The target was a bacterial OsmC family peroxiredoxin.

Target sequence: MTTASIASIAYRVEIRNGRHELTADEPLNLGGGDTGPTPDELLEAALASCTAITLRMYANRKEWPVTEINVAVYLERKDDKTIFTRNIQIEGTIDEAQKERLLQIAKACPVSKTLSGSIDIKTQIV

Starting nanobody, numbered sequentially along the chain: QVQLVESGGGLVQAGGSLRLSCAASGRTDNIYGMGWFRQAPGKEREFVAVVYWSSGRTDYAHSVKGRFTISRDNAKNTVYLQMNSLKPEDTAVYYCAVIKRSRFRGSKIYWGQGTQVTVSS

Structure prediction before any mutation:
Amino acid sequence: MTTASIASIAYRVEIRNGRHELTADEPLNLGGGDTGPTPDELLEAALASCTAITLRMYANRKEWPVTEINVAVYLERKDDKTIFTRNIQIEGTIDEAQKERLLQIAKACPVSKTLSGSIDIKTQIV
Amino acid sequence: QVQLVESGGGLVQAGGSLRLSCAASGRTDNIYGMGWFRQAPGKEREFVAVVYWSSGRTDYAHSVKGRFTISRDNAKNTVYLQMNSLKPEDTAVYYCAVIKRSRFRGSKIYWGQGTQVTVSS
């Protein structure tokens, strides 16, 4: 479970789970403090980190000599949909078939599946 | 809405340099960042470099780090990409991008028309 709290300081948000803490905010020109990523950047970070972890786990299980995985993700809103574009760069002595396999594994990461599916958001004030 | 004018593309031999520029005009309020992306034939558009407008912080794709430098002129709403030590794999259409952010719409990306960069071996 993740909780977020904002007080009177615009717009720093303290985010917690049972083990970790981080901050979110807005940029200075939108009245924020620029003390952490924006909410959209947290969405990009979720997909980027899920992709990197999934690929690292797969490469380790296969004992493929992958030394570094770099993932860039950006979102854009276009008409009626949101598009996430994901660029993956892999360091290591691997061939094109191994790269193609890693591409397929990246597409199957859990956050990719969540973002590609139907999403239901239930909301109430308590 | 914001309009983007790119320039500086062309043909260059491997090892050479090019400097791209992009000026934002029209609706230039709420700029969060400006950057460069590229698209090679048959590939998806990929991130190259960004400068965040408020902080001046920069970020680069791993494949260009150390070779490319992004800079800005906030007074002119203009971003530059200095591309050194060019390789044939840098051949692509390079797109300028403006990232705008508002509390009502979140983040949106606006694209230029693109400028061709061709690096011959």

All structures and outcomes here were computed, so each verdict reflects a prediction about the interface and not a measured affinity.

## Mutant 1: Tyr32Leu and Ser107Ala

In the starting nanobody, Tyr32 of CDR1 lay against the target's Pro27, Thr38 and Glu41 and hydrogen-bonded to Glu41. Ser107 of CDR3 made backbone hydrogen bonds to target Asp40 and Arg77, and its side chain also touched and bonded to Asp40.

Together, the swaps were predicted to be deleterious, and the starting design remained the running best. The mutant could not be placed reliably on the target. Each swap removed a hydroxyl that had bonded to an acidic group, a plausible cost, but their effects could not be separated.

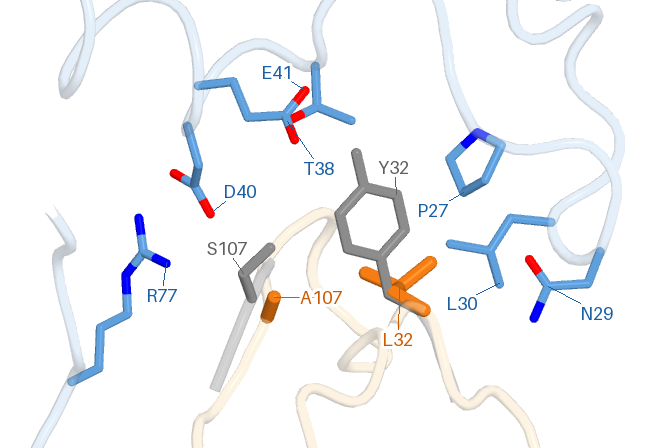
Tyr32Leu and Ser107Ala are laid onto the earlier pose near target Pro27, Asp40, Glu41 and Arg77, with old side chains gray, new ones orange and target residues blue. In every panel, a dashed line is a polar contact in that particular model; the text follows the consensus of the predictions, so the two can differ.

## Mutant 2: Ile109Thr

Ile109, in the binder's CDR3, rested on Tyr74 and Glu76 in a strand of the target. The predicted effect of threonine was negative, and the swap was dropped. No dependable binding geometry emerged. Threonine is branched like isoleucine but smaller and more polar, so it probably covered the target's aromatic ring less well.

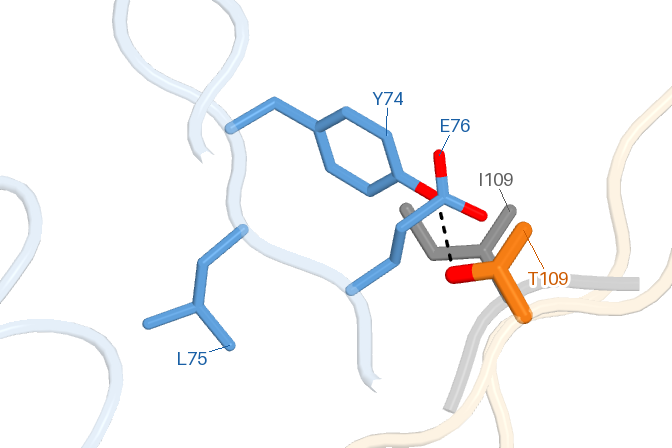
Ile109Thr is shown beside target Tyr74, Leu75 and Glu76.

## Mutant 3: Ser107Asn

This swap changed only binder Ser107, which held target Asp40 and Arg77 through its backbone and Asp40 through its side chain as well. Asparagine was predicted to be beneficial, and the mutant became the running best.

Asn107 kept the backbone bonds but lost serine's other contacts with Asp40. In the binder's framework, Phe47 gained packing against target Tyr74, and His62 gained a hydrogen bond to target Asn70. The local contacts did not explain the gain, which may have come from a small shift in how the nanobody sat.

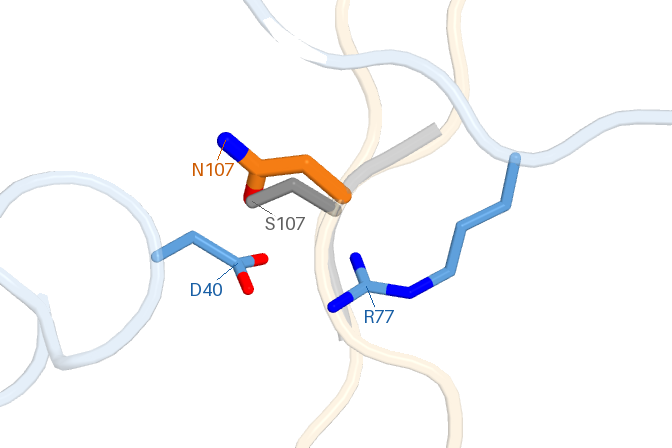
Ser107Asn is shown with target Asp40 and Arg77.

## Mutant 4: Arg101Phe and Ile109His

Both swaps fell in CDR3. Arg101 formed salt bridges with target Glu26 and Asp40 and lay along Pro27, Leu30 and Thr38, while binder Ile109 covered target Tyr74 and Glu76.

The predicted effect was strongly negative, and neither swap was kept. There was no trustworthy model of the complex to inspect. Phenylalanine cannot pair with acids as arginine does, and histidine is more polar than isoleucine, so either could have contributed.

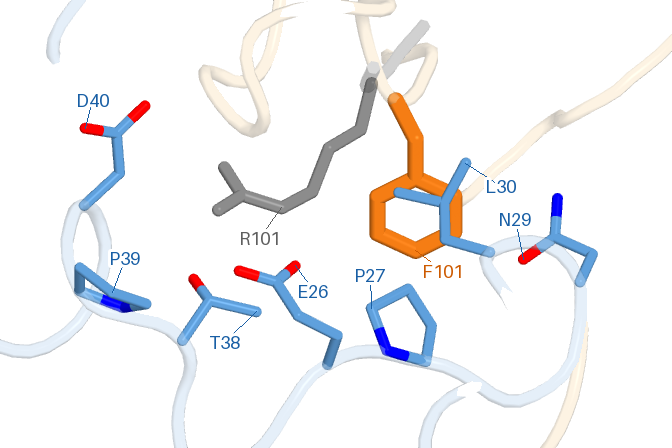
Arg101Phe is shown among target Glu26, Pro27, Leu30, Thr38 and Asp40.

## Mutant 5: Asn107Gln

Asn107 in CDR3 engaged target Asp40 and Arg77 through backbone hydrogen bonds alone. Lengthening its side chain by a methylene group had a positive predicted effect, and Gln107 entered the running best.

Glutamine preserved those bonds, leaned on Asp40 and added hydrogen bonds to target Glu44 and the backbone of Leu75. The extra length probably brought the amide to partners that asparagine could not reach. This apparently outweighed losses elsewhere, as binder Phe47 came off target Tyr74 and binder Arg103 gave up its hydrogen bond and packing with target Tyr11.

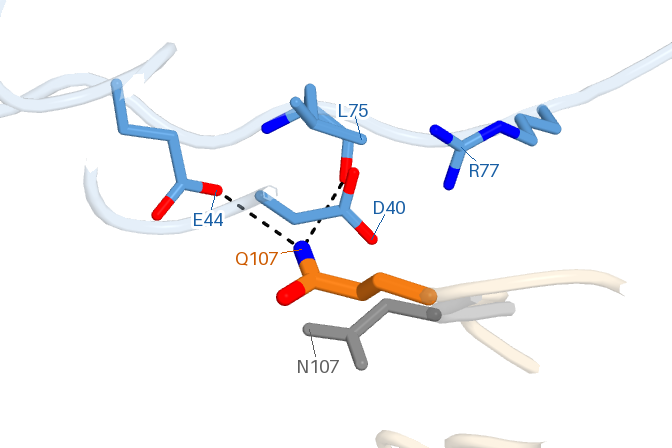
Asn107Gln is shown with target Asp40, Glu44, Leu75 and Arg77.

## Mutant 6: Ile31Val

In the running best, Ile31 of CDR1 only grazed target Asn29. Trimming it to valine was predicted to be neutral, so isoleucine stayed. Val31 made a backbone hydrogen bond to Asn29, and binder Lys108 settled against target Arg77. These additions brought no clear advantage, and the methyl group that was removed seemed to matter little.

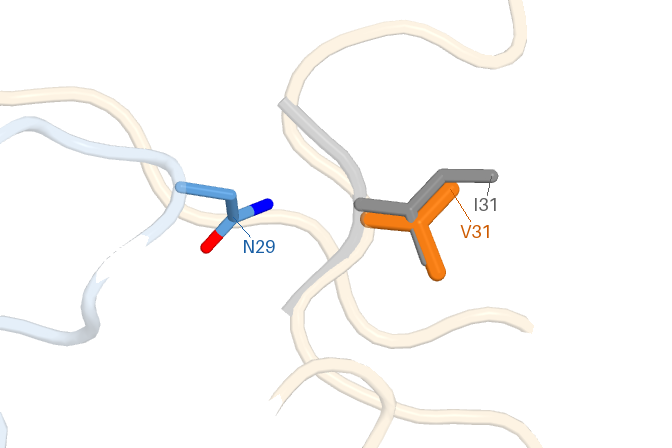
Ile31Val is shown next to target Asn29.

## Mutant 7: Trp53His and Arg101Ser

Trp53 in CDR2 had no consistent contact with the target. Arg101 in CDR3 paired with target Glu26 and Asp40 and pressed against Leu30 and Thr38.

This mutant was predicted to be strongly deleterious and was set aside. His53 just reached target Asn29, while Ser101 made only glancing contact with Glu26 and Leu30. Losing arginine's charge and reach was the likeliest cause, although a cost from replacing the tryptophan could not be excluded.

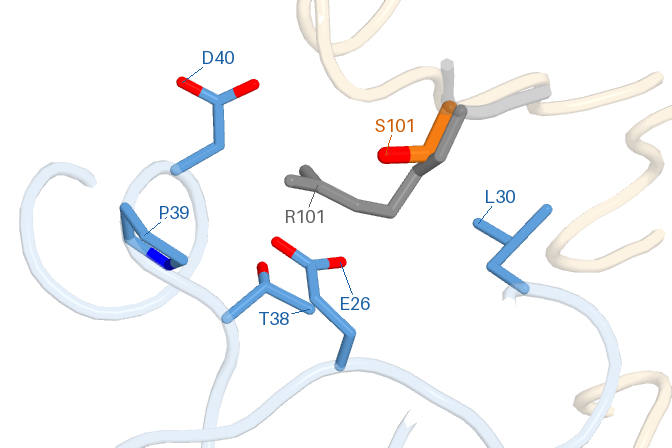
Arg101Ser is shown with target Glu26, Leu30, Thr38 and Asp40.

## Mutant 8: Arg103Ile and Lys108Arg

These CDR3 residues had only marginal contacts, Arg103 with target Tyr11 and Lys108 with target Arg77. The pair of swaps was predicted to be beneficial, and both were carried into the running best.

Ile103 packed against Tyr11, while Arg108 lay along Arg77 and hydrogen-bonded to its backbone. A nonpolar side chain suits an aromatic ring, and arginine's guanidinium can donate hydrogen bonds to a backbone carbonyl even beside another positive residue. Either contact might have produced the gain, since neither swap was tried alone.

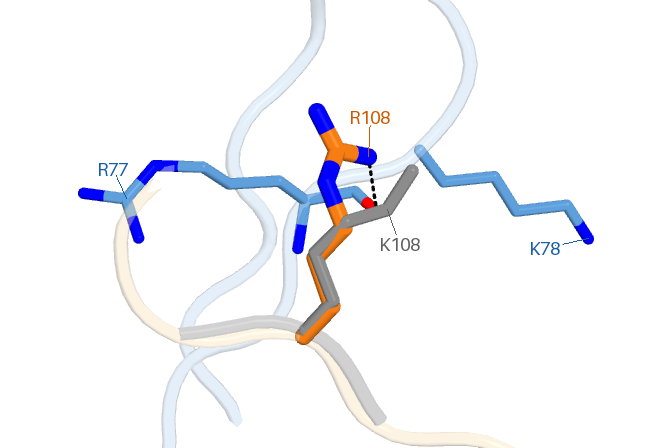
Lys108Arg is shown beside target Arg77 and Lys78.

## Mutant 9: Gly106Lys

Gly106 of CDR3 sat in light contact with target Asp40 and Arg77. Introducing lysine had a large negative predicted effect, so glycine was retained. The mutant had no reliable bound position. There may have been no room for a long side chain, or the loop may have needed glycine's backbone freedom to position the neighboring Gln107.

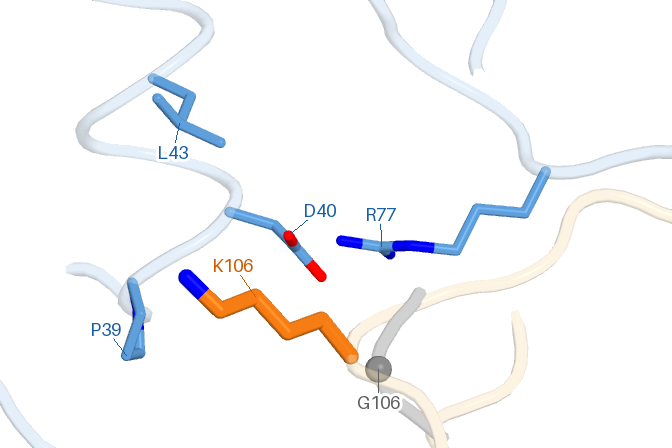
Gly106Lys is laid onto the earlier pose near target Pro39, Asp40, Leu43 and Arg77.

## Mutant 10: Arg105Gln and Ile109Leu

Within CDR3, Arg105 brushed target Arg77, and Ile109 lay over target Tyr74 and Glu76. The combined predicted effect was neutral, leaving the running best unchanged.

Gln105 remained at the fringe of Arg77, and Leu109 covered the same residues as isoleucine had. Taken with the threonine result, this suggested that position 109 needed nonpolar bulk more than a particular branching pattern.

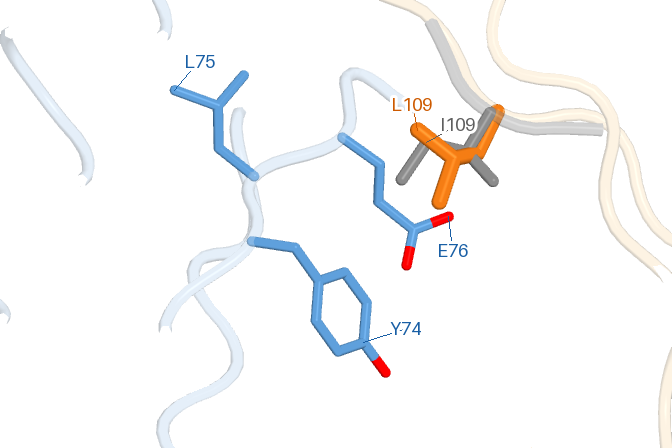
Ile109Leu is shown against target Tyr74, Leu75 and Glu76.

## Mutant 11: Ser55Asp and Ser102Asn

Ser55 in CDR2 made faint contact with target Asp34, as did Ser102 in CDR3 with target Leu30. The swaps were predicted to be highly deleterious together and were discarded.

The modelled complex was too uncertain to read, and the serines' slight contacts did not account for so large a loss. Asp55 might have been repelled by Asp34, or Asn102 might have disturbed the loop beside binder Arg101.

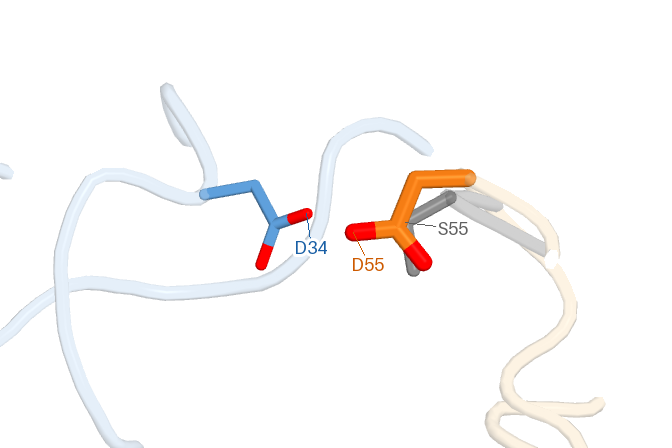
Ser55Asp is laid onto the earlier pose beside target Asp34.

## Mutant 12: Ile31Val

The CDR1 swap was repeated, now in a binder carrying Ile103 and Arg108, where Ile31 still only skimmed target Asn29. It was predicted to be neutral and was not adopted. This time valine also merely skimmed Asn29, without the backbone bond seen earlier, which fitted a peripheral role for this side chain.

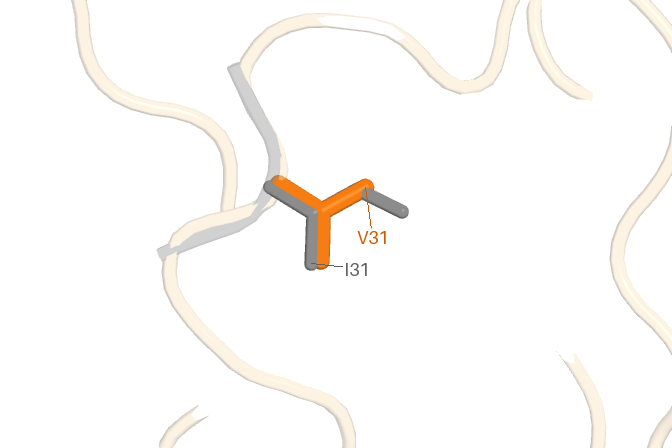
Ile31Val is shown with no target residue close enough to be drawn.

## Mutant 13: Tyr32His and Gln107Ala

Tyr32 of CDR1 sat against target Pro27, Thr38 and Glu41, bonding to the last. Gln107 of CDR3 bonded to target Asp40 and Arg77 through its backbone, and to Glu44 and Leu75 through its amide.

A strongly negative effect was predicted, and the running best stood. No convincing placement was found. Alanine could not supply the amide's bonds, and the shorter histidine may have fallen short of Glu41, but the loss could not be assigned to either alone.

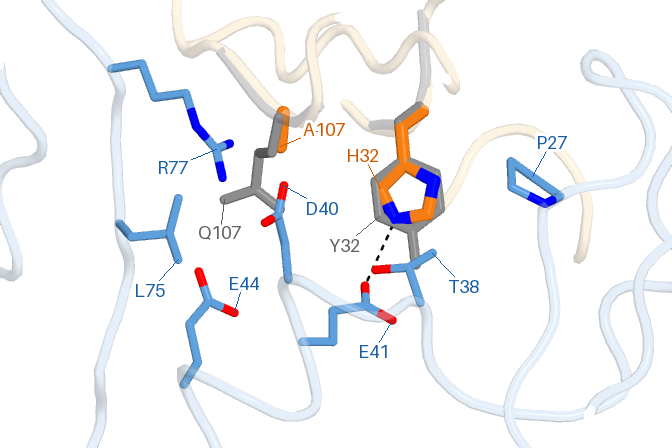
Tyr32His and Gln107Ala are shown with target Pro27, Thr38, Asp40, Glu41, Glu44, Leu75 and Arg77.

## Mutant 14: Gln107Asn

This swap shortened binder Gln107, whose CDR3 contacts spanned target Asp40, Glu44, Leu75 and Arg77. The return to asparagine was predicted to be deleterious, so glutamine stayed.

Asn107 retained the backbone bonds and the packing against Asp40 but lost the hydrogen bonds to Glu44 and the Leu75 backbone. Because both residues end in an amide, this supported reach as the reason for glutamine's advantage.

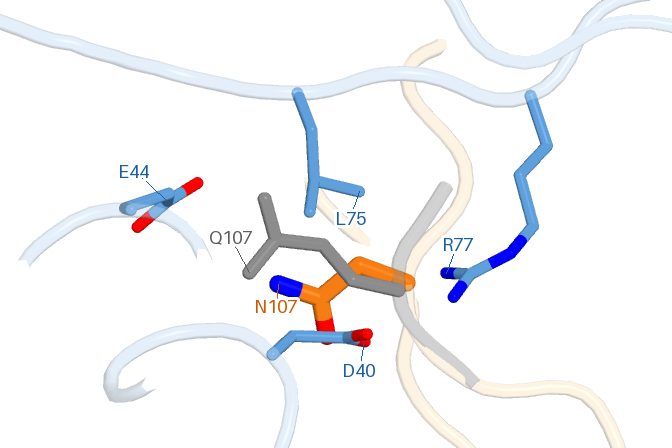
Gln107Asn is shown among target Asp40, Glu44, Leu75 and Arg77.

## Mutant 15: Arg101Met and Gln107Lys

In CDR3, Arg101 formed salt bridges to target Glu26 and Asp40, while Gln107 linked target Asp40 and Glu44 with Leu75 and Arg77. The predicted effect of replacing both was large and negative, and the mutant was dropped.

Met101 rested on target Pro27 with no salt bridge. Lys107 formed a salt bridge to Glu44, touched Asp40 and Leu75 and kept the backbone bond to Asp40, but lost the hydrogen bonds to Leu75 and Arg77. Framework Arg45 also lost a backbone bond to target Asn87. The new charge pair apparently could not offset these combined losses.

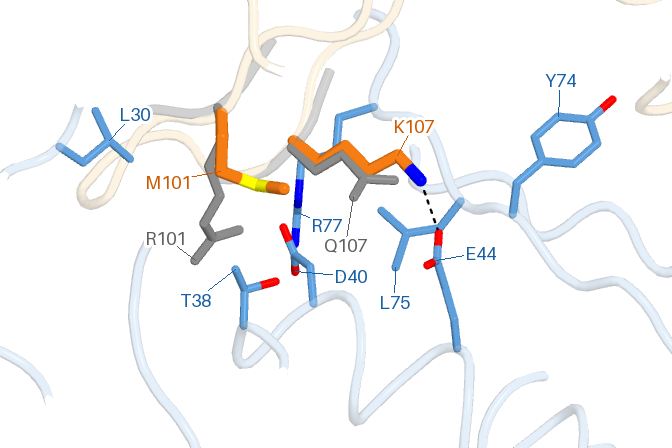
Arg101Met and Gln107Lys are shown with target Leu30, Thr38, Asp40, Glu44, Leu75 and Arg77.

## Mutant 16: Arg101Leu

Here CDR3 Arg101, which paired with target Glu26 and Asp40 and lay against Leu30 and Thr38, was swapped on its own. Leucine was predicted to be strongly deleterious and was not kept.

Leu101 packed against target Pro27, Leu30 and Thr38, but the salt bridges were gone. Nonpolar contact therefore seemed insufficient at this acidic patch. A need for positive charge also fitted the mutants that had carried phenylalanine, serine or methionine here.

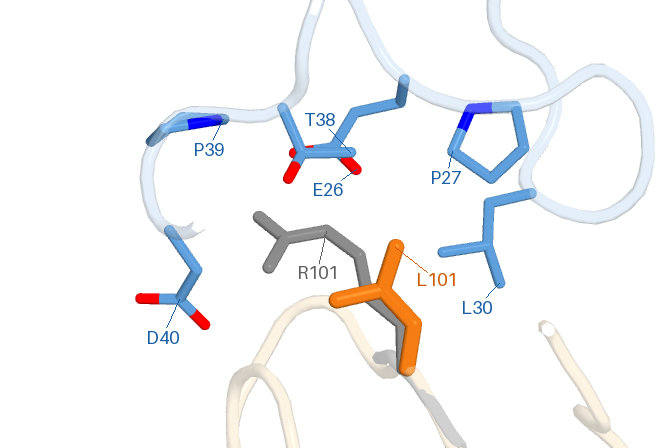
Arg101Leu is shown among target Glu26, Pro27, Leu30, Thr38 and Asp40.

## Mutant 17: Ser54Thr

Ser54 in CDR2 lay against Leu28 in a target loop. Threonine had a neutral predicted effect, and serine was retained. Thr54 made the same contact, so its added methyl group appeared to be tolerated without finding a new partner.

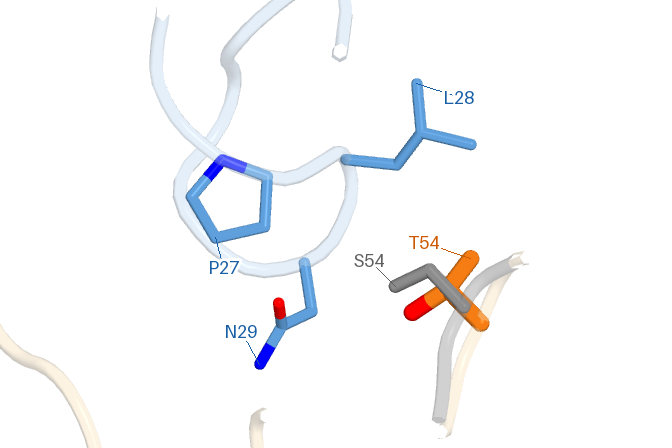
Ser54Thr is shown beside target Pro27, Leu28 and Asn29.

## The final design

Mutant 8 was the best overall, with a predicted interface far better than that of the starting nanobody. It differed from the start by Arg103Ile, Ser107Gln and Lys108Arg, all in CDR3, and its complex was modelled with confidence.

Final sequence: QVQLVESGGGLVQAGGSLRLSCAASGRTDNIYGMGWFRQAPGKEREFVAVVYWSSGRTDYAHSVKGRFTISRDNAKNTVYLQMNSLKPEDTAVYYCAVIKRSIFRGQRIYWGQGTQVTVSS

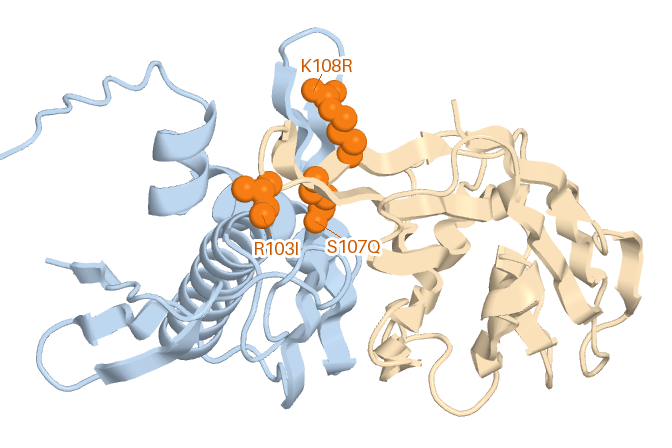
The final complex is shown with the target pale blue, the binder pale orange and the side chains that differ from the start as orange spheres.

## What the target wanted from a binder

The predictions favored arginine at binder position 101, where it could pair with target Glu26 and Asp40. At 107 they favored glutamine, long enough to bond to target Glu44 and Leu75 while its backbone held Asp40 and Arg77. Position 109 suited a bulky aliphatic residue over target Tyr74 and Glu76. Nonpolar Ile103 against target Tyr11 and the hydrogen-bond donor Arg108 against target Arg77 were favored as a pair.

Outside CDR3, binder Tyr32 supplied a ring for packing and a hydroxyl for target Glu41, though it was never swapped alone. The framework also carried part of the modelled interface and went untested: binder Phe37, Arg45, Glu46, Phe47, His62 and Trp111 met the target's strands around Asn70, Tyr74, Glu76, Asn87 and Glu91.

Conservative swaps at binder positions 31 and 54 made little predicted difference. The predictions argued against removing the charge at 101, shortening 107, placing a small polar residue at 109 or replacing Gly106 with lysine. They also disfavored Ser55Asp with Ser102Asn, a reminder that residues with little target contact were not always free to change.